Scientist: The target is ribosomal protein L35Ae from Parabasalia: MTEQTKLFVPATFVSFRRSKRIIKPNQALLEIQGVVSKEEAQFYAGKKVASVWKSDKHEIINWGVITQPHGNSGVVRAKFEKNLPPQMLGKQVRVMLYPSTI

The starting minibinder is: MSEEELEDALFDIVFDALERAFRQGIYSQDIIVEMAMRVARRKFGGSPLLMAYVRRRIRELVRRAFRVLFYGEDDQ

Structure prediction before any mutation:
């Protein structure tokens, strides 16, 4: 009866957000593992994300929030508190599943 | 093609080249400029005067992007 409860889902940082000629270095496009449609992506709007960047001796956690779906293929937009290092491009971040709010 | 349309297209080319390079672990502005120039030559053709202008603009766009992405400067 009890299903396994996931605390987070991995997502890949696939691109920096931009407008016409402006790069928004604290905003990202994310591909969430297992999410392949806009309808599935909509579930994640409002969820928190954590980017963990290891510095020499410390882990640095950059918190963000998923704002909305991007396109129809399950990509989402996220806004982080701090700029994402370009070295994180293609790396994973953690999408928090809790708290579960509608 | 208008100057605005060209600038928009060059920014698109530069942004794509930056991210392709970053995924490969390449952070050299000179290499990224050449990556972008290969695409620009294909898109805009072979006018030497146009290509000289395009190269100058691409260098500036790459330099600006590095200031934003690595040094935290404002992106306008």

All structures and binding effects here are model predictions, so experiments might show something different.

Is the E4R+F11S variant expected to keep, gain or lose binding?

Colleague: It is expected to lose binding. The binder's F11, in helix 1, lies against target loop residues R18, K20, R21 and I23, whereas serine reaches only R21. E4R keeps a backbone hydrogen bond to target R21 but replaces a salt bridge with like charges. Either edit could hurt, and the starting design remains the baseline.

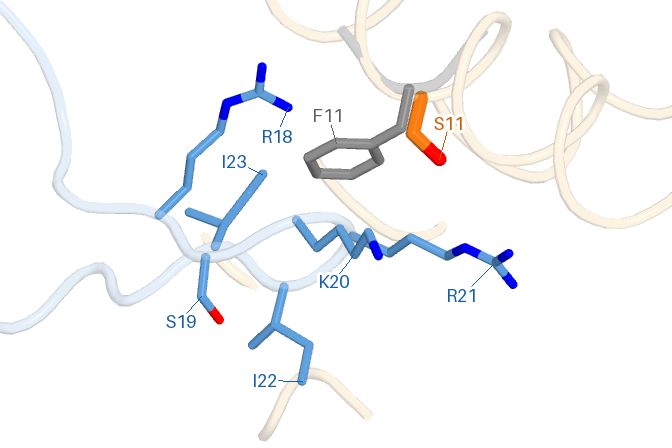
F11S is shown with the old side chain in gray, the new one in orange and target residues R18 to I23 in blue. Only one of the repeated predictions is pictured each time, with dashes for its possible hydrogen bonds; the description keeps to bonds found in a majority of the models.

Scientist: Would you classify F22Y+L69F as affinity-enhancing, affinity-reducing or neutral?

Colleague: Affinity-reducing, by prediction. At binder position 22, in helix 1, tyrosine still meets target P86 and L89. At 69, in helix 3, phenylalanine keeps target F16, I23 and P25 and adds P86. The contacts don't explain the decline, though the larger side chains may fit less comfortably.

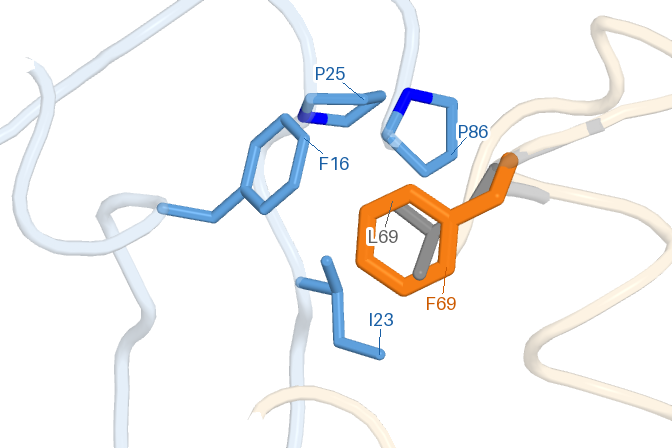
L69F is shown beside target F16, I23, P25 and P86.

Scientist: Does E7Y+F15T retain, exceed or fall short of the baseline's binding?

Colleague: It is predicted to fall far short. In the baseline's helix 1, E7 leans on target R21, and F15 nestles against target F16, R18 and I23. The variant cannot be placed reliably, so its contacts are unknown. Threonine is probably too small to replace the ring, but E7Y may contribute.

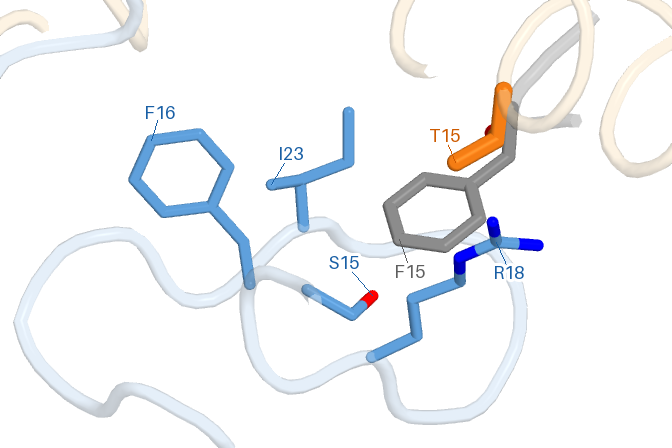
F15T is shown with target S15, F16, R18 and I23.

Scientist: Do you estimate that P48S+L50F improves, impairs or maintains binding?

Colleague: It improves predicted binding. Neither of these helix 3 positions has a lasting contact with the target before or after, so the contacts offer no explanation. An effect on the binder's own fold is possible. Both edits are carried into the baseline.

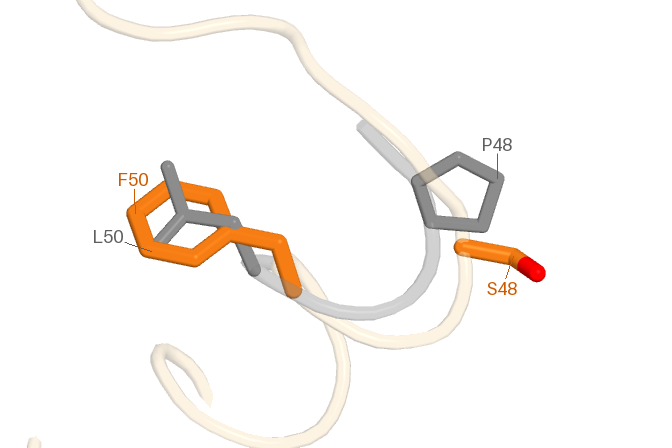
P48S+L50F is shown with no target residue near enough to draw.

Scientist: Is it true that F11V+R23Y binds more poorly than this baseline?

Colleague: Yes, according to the prediction. The binder's F11 now spans target R18, K20, R21, I22 and I23, and valine keeps only R21. Further along helix 1, Y23 preserves arginine's hydrogen bond to the target's V14 backbone and adds contact with L89 and G90. Meanwhile, binder F15 parts from target F16, and binder E19 loses its packing against target S15 and its bond to the F16 backbone. The disturbance seems to spread beyond the edited sites.

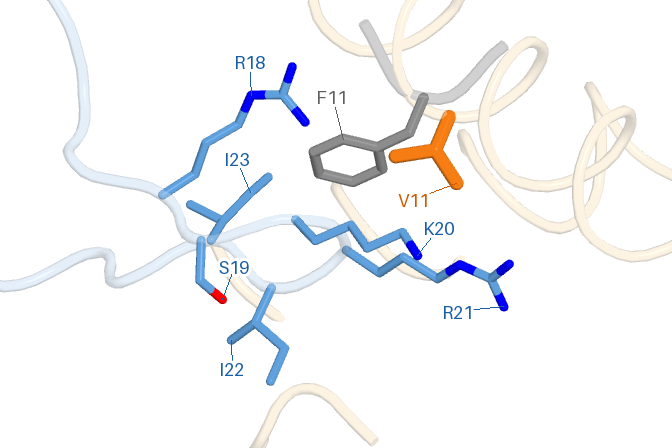
F11V is shown along the target loop from R18 to I23.

Scientist: How does F22L+F70K affect the thermodynamic favourability of binding?

Colleague: The computed favourability goes down. Leucine at binder position 22 still touches target P86 and L89, but lysine at 70, in helix 3, gives up the ring's contact with P86. Binder L69 also loses target I23, and binder D75 loses target I22. Thinner cover over this nonpolar patch may be responsible.

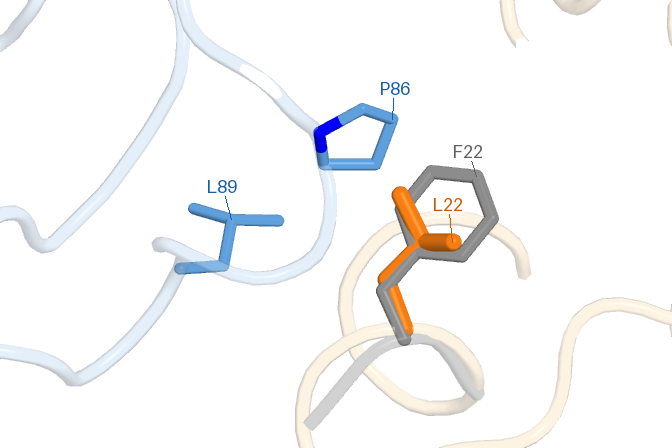
F22L is shown next to target P86 and L89.

Scientist: Should we expect E19M+E60Q to keep, gain or lose binding?

Colleague: It is expected to gain binding. In helix 1, binder E19 hydrogen-bonds to target S15 and the F16 backbone while touching S15 and L89. Methionine forgoes those bonds and lies across S15, F16 and L89. A flexible nonpolar chain may suit this spot better than a charge that must shed water. Position 60, in helix 3, has no persistent target contact either way, but the trial doesn't separate the edits. Both join the baseline.

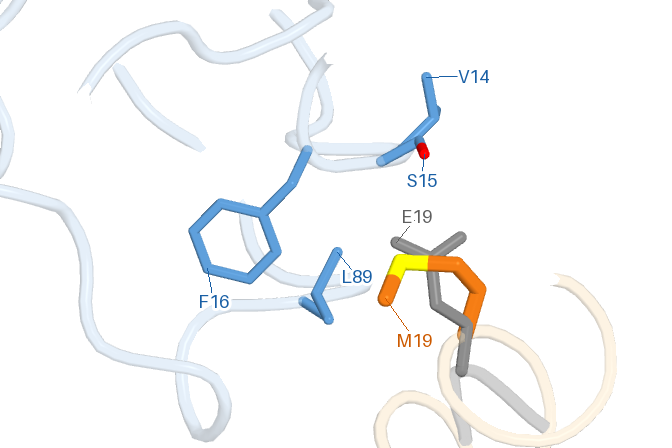
E19M is shown with target V14, S15, F16 and L89.

Scientist: Is F11V+V68Q affinity-enhancing, affinity-reducing or neutral?

Colleague: It is predicted to be strongly affinity-reducing. Valine at binder position 11 again holds only target R21. In helix 3, V68 rests against target P25, whereas glutamine merely grazes I23 and P25. Binder D75 also loses target I22. Weakening nonpolar contacts on both helices may explain the size of the drop.

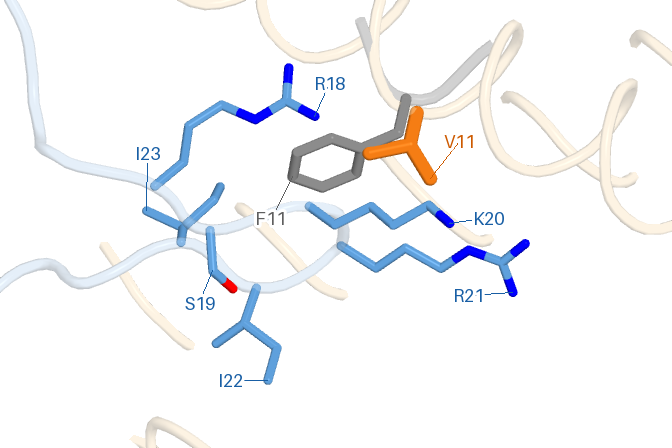
F11V is shown facing target residues R18 to I23.

Scientist: Does M19E+A65G match the baseline's binding, exceed it or fall short?

Colleague: It falls short in the prediction. Glutamate restores the hydrogen bonds to target S15 and the F16 backbone but loses methionine's packing against F16. Binder position 65 only brushes target I23 either way, though glycine may loosen helix 3. Elsewhere, binder D16 gains a salt bridge to target R18, and binder V68 and D75 reach target I23, while binder D8 and F11 stop resting against target K20. This fits a preference for methionine without proving it.

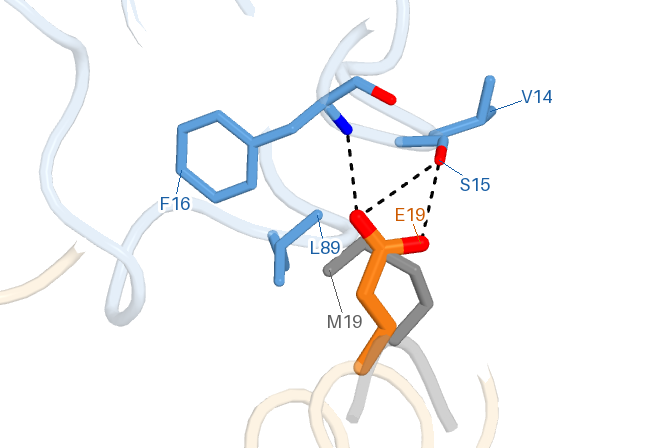
M19E is shown beside target V14, S15, F16 and L89.

Scientist: Would F15R+M19E improve, impair or maintain binding?

Colleague: It is expected to impair binding severely. The baseline's F15 and M19 both touch target F16 within a patch running from I23 to L89. The variant has no dependable bound arrangement. My inference is that charges suit this patch poorly, particularly an arginine near target R18.

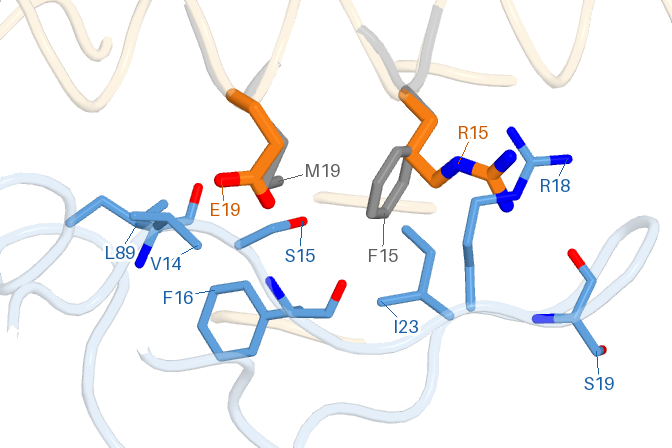
F15R+M19E is laid onto the earlier design's pose, near target S15, F16, R18, I23 and L89.

Scientist: Would it be true to call D8N+L69Y a weaker binder than the baseline?

Colleague: Yes, its modelled binding is weaker. In helix 1, D8 forms salt bridges with target K20 and R21. Asparagine still touches K20 and hydrogen-bonds to R21, but lacks the charge. Binder Y69 keeps leucine's contacts and adds target P86, as phenylalanine does. Lost charge pairing, excess bulk at 69 or both could be the cause.

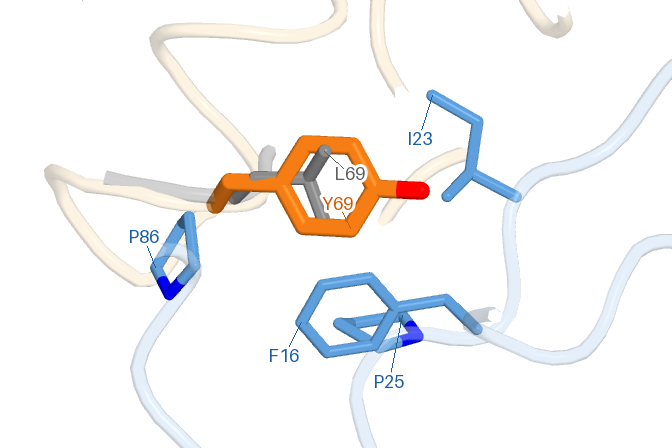
L69Y is shown among target F16, I23, P25 and P86.

Scientist: What happens to the favourability of binding with F15Y+Q29E?

Colleague: It is predicted to go down. Binder Y15 keeps target R18 and I23 and hydrogen-bonds to S15 and the F16 backbone, but no longer packs against F16. Binder L69 also loses target P25. Position 29, in helix 2, has no stable target contact in either form. The new bonds may not repay the lost nonpolar fit.

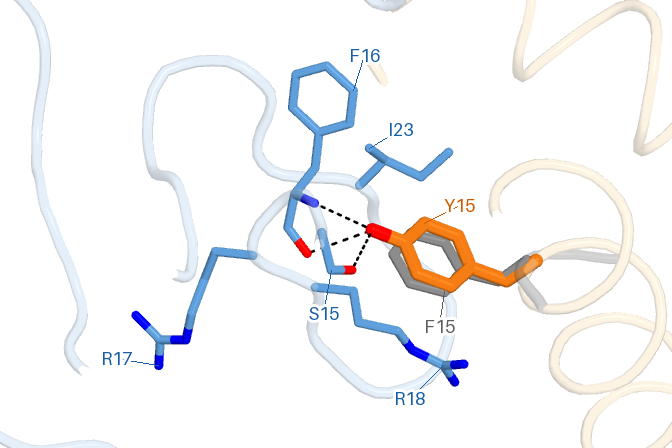
F15Y is shown with target S15, F16, R17, R18 and I23.

Scientist: Is F11I+L18M likely to keep, gain or lose binding?

Colleague: The prediction is that it loses binding. Isoleucine at binder position 11 retains only target R21. Nearby in helix 1, M18 skims target I23, where leucine has no regular contact. Being hydrophobic appears insufficient at 11, since a branched chain lacks the ring's reach along the loop.

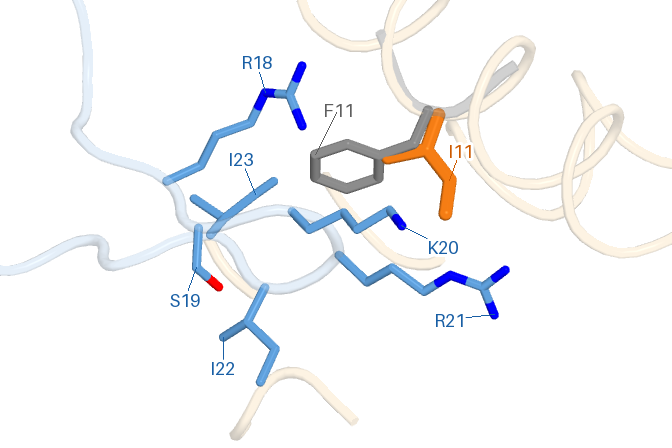
F11I is shown beside the target loop from R18 to I23.

Scientist: How would you classify the effect of F11A+F15L on affinity?

Colleague: As sharply affinity-reducing, by prediction. These edits remove both binder rings that share target R18 and I23. The variant's placement is too uncertain to describe new contacts, but alanine and leucine probably leave much of that surface uncovered.

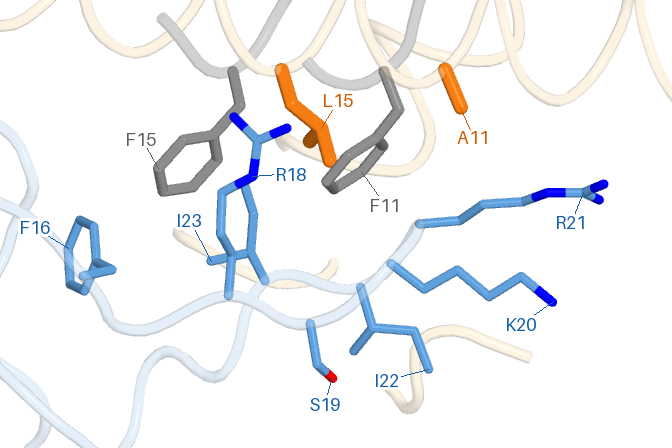
F11A+F15L is shown with target F16 and R18 to I23.

Scientist: Does F11W+R23Y retain, exceed or fall short of the baseline's binding?

Colleague: Its computed binding falls far short. Binder W11 hydrogen-bonds to the target's K20 backbone and touches R21 and I23, but loses phenylalanine's packing against R18, K20 and I22. Binder Y23 keeps target L89 and adds G90. The larger ring may fit the loop badly, although R23Y could share the blame.

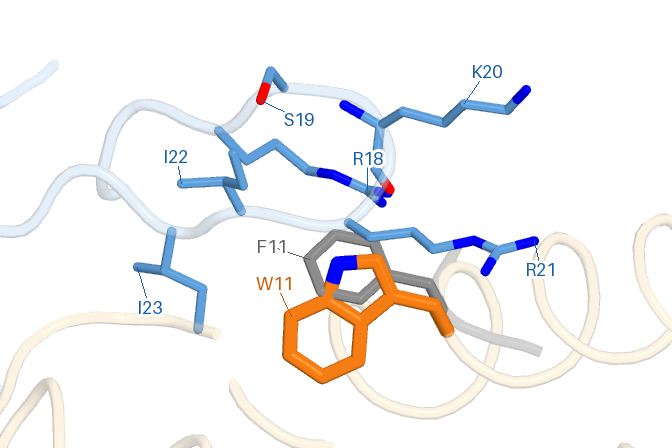
F11W is shown against target residues R18 to I23.

Scientist: What is your estimate for D12P+F15S: improved, impaired or maintained binding?

Colleague: Greatly impaired, in the prediction. Binder D12 forms a salt bridge with target R18, which proline hardly reaches, and proline may also distort helix 1. Serine at binder position 15 touches and hydrogen-bonds to R18 but abandons target F16 and I23. A new salt bridge from binder D16 to R18 apparently cannot compensate.

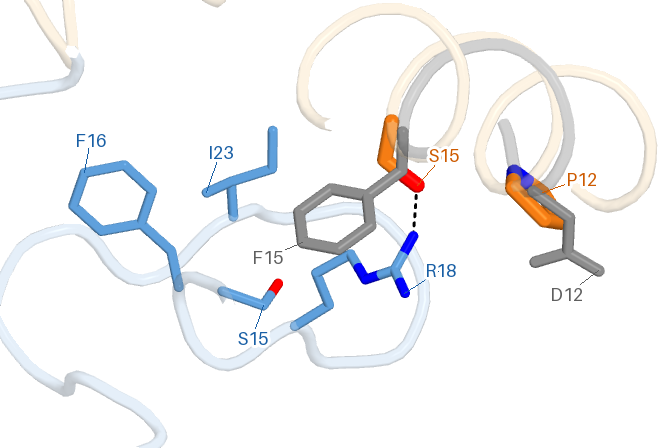
D12P+F15S is shown near target S15, F16, R18 and I23.

Scientist: Is it the case that F11N+R64W binds more poorly than the baseline?

Colleague: Yes, it is predicted to bind much more poorly. Binder N11 keeps only target R21, and position 64, in helix 3, has no sustained target contact in the baseline or the variant. Binder R23 also loses target L89, and binder D75 loses target I22. A small polar side chain seems a poor substitute for the ring, though an indirect effect of R64W is possible.

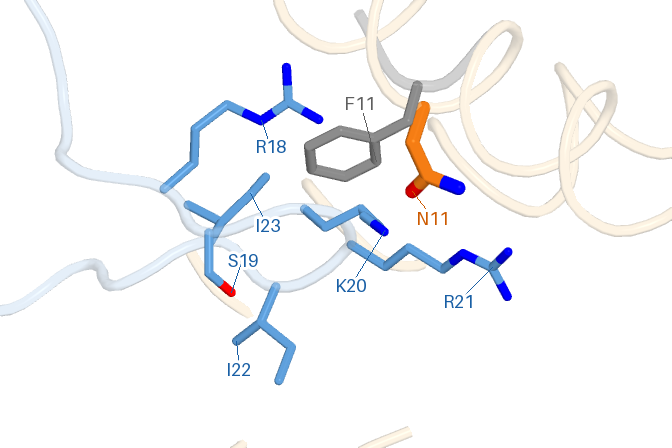
F11N is shown alongside target residues R18 to I23.

Scientist: How is the favourability of binding affected by F15E+K43R?

Colleague: The modelled favourability drops steeply. Binder E15 stays against target R18 and forms a salt bridge with it, but loses F16 and I23. Position 43, in helix 2, has no consistent target contact either way. Packing also disappears between binder D8, M19 and D75 and target K20, S15 and I22, respectively. Even a complementary charge seems unable to replace the ring.

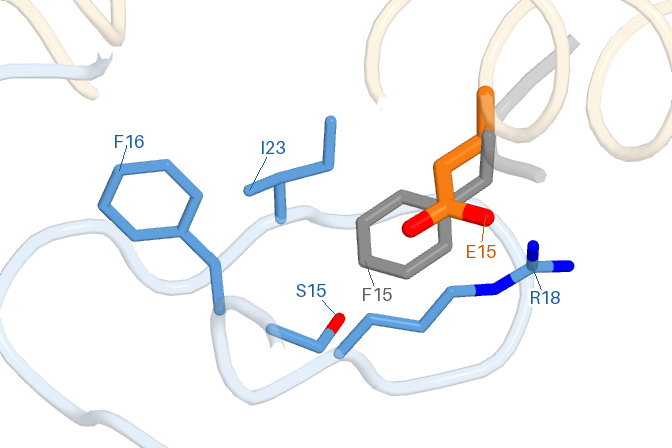
F15E is shown with target S15, F16, R18 and I23.

Scientist: Which design is best overall?

Colleague: The one carrying E19M+P48S+L50F+E60Q. It is predicted to bind far better than the start, and its interface is modelled with confidence. Its sequence is: MSEEELEDALFDIVFDALMRAFRQGIYSQDIIVEMAMRVARRKFGGSSLFMAYVRRRIRQLVRRAFRVLFYGEDDQ

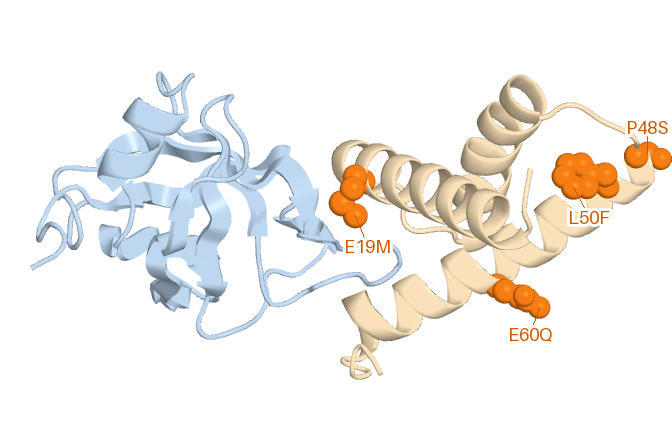
The final complex is shown with the target in pale blue, the binder in pale orange and the E19M+P48S+L50F+E60Q side chains as orange spheres.

Scientist: What does this target want from a binder?

Colleague: The predictions favor a nonpolar face on helix 1, centred on phenylalanines at binder positions 11 and 15. F11 covers the target loop from R18 to I23, whose arginines and lysine offer long hydrocarbon stems, and F15 spans target F16, R18 and I23. Beside them, the favored design has methionine at 19 against target S15, F16 and L89, and phenylalanines at 22 and 70 against target P86. Its aliphatic V68 and L69 meet target P25, and its acidic D8 and D12 pair with the loop's positive charges. S48, F50 and Q60 accompany the predicted gains without a clear interface role.

Because the edits come in pairs, each single-position preference is an inference. The predictions argue most consistently against replacing F11 or F15, even with another aromatic residue. They also caution against rings at 69, polar or charged residues at 68 and 70, proline or glycine within the contacting helices, and trading nonpolar packing for an extra hydrogen bond or salt bridge.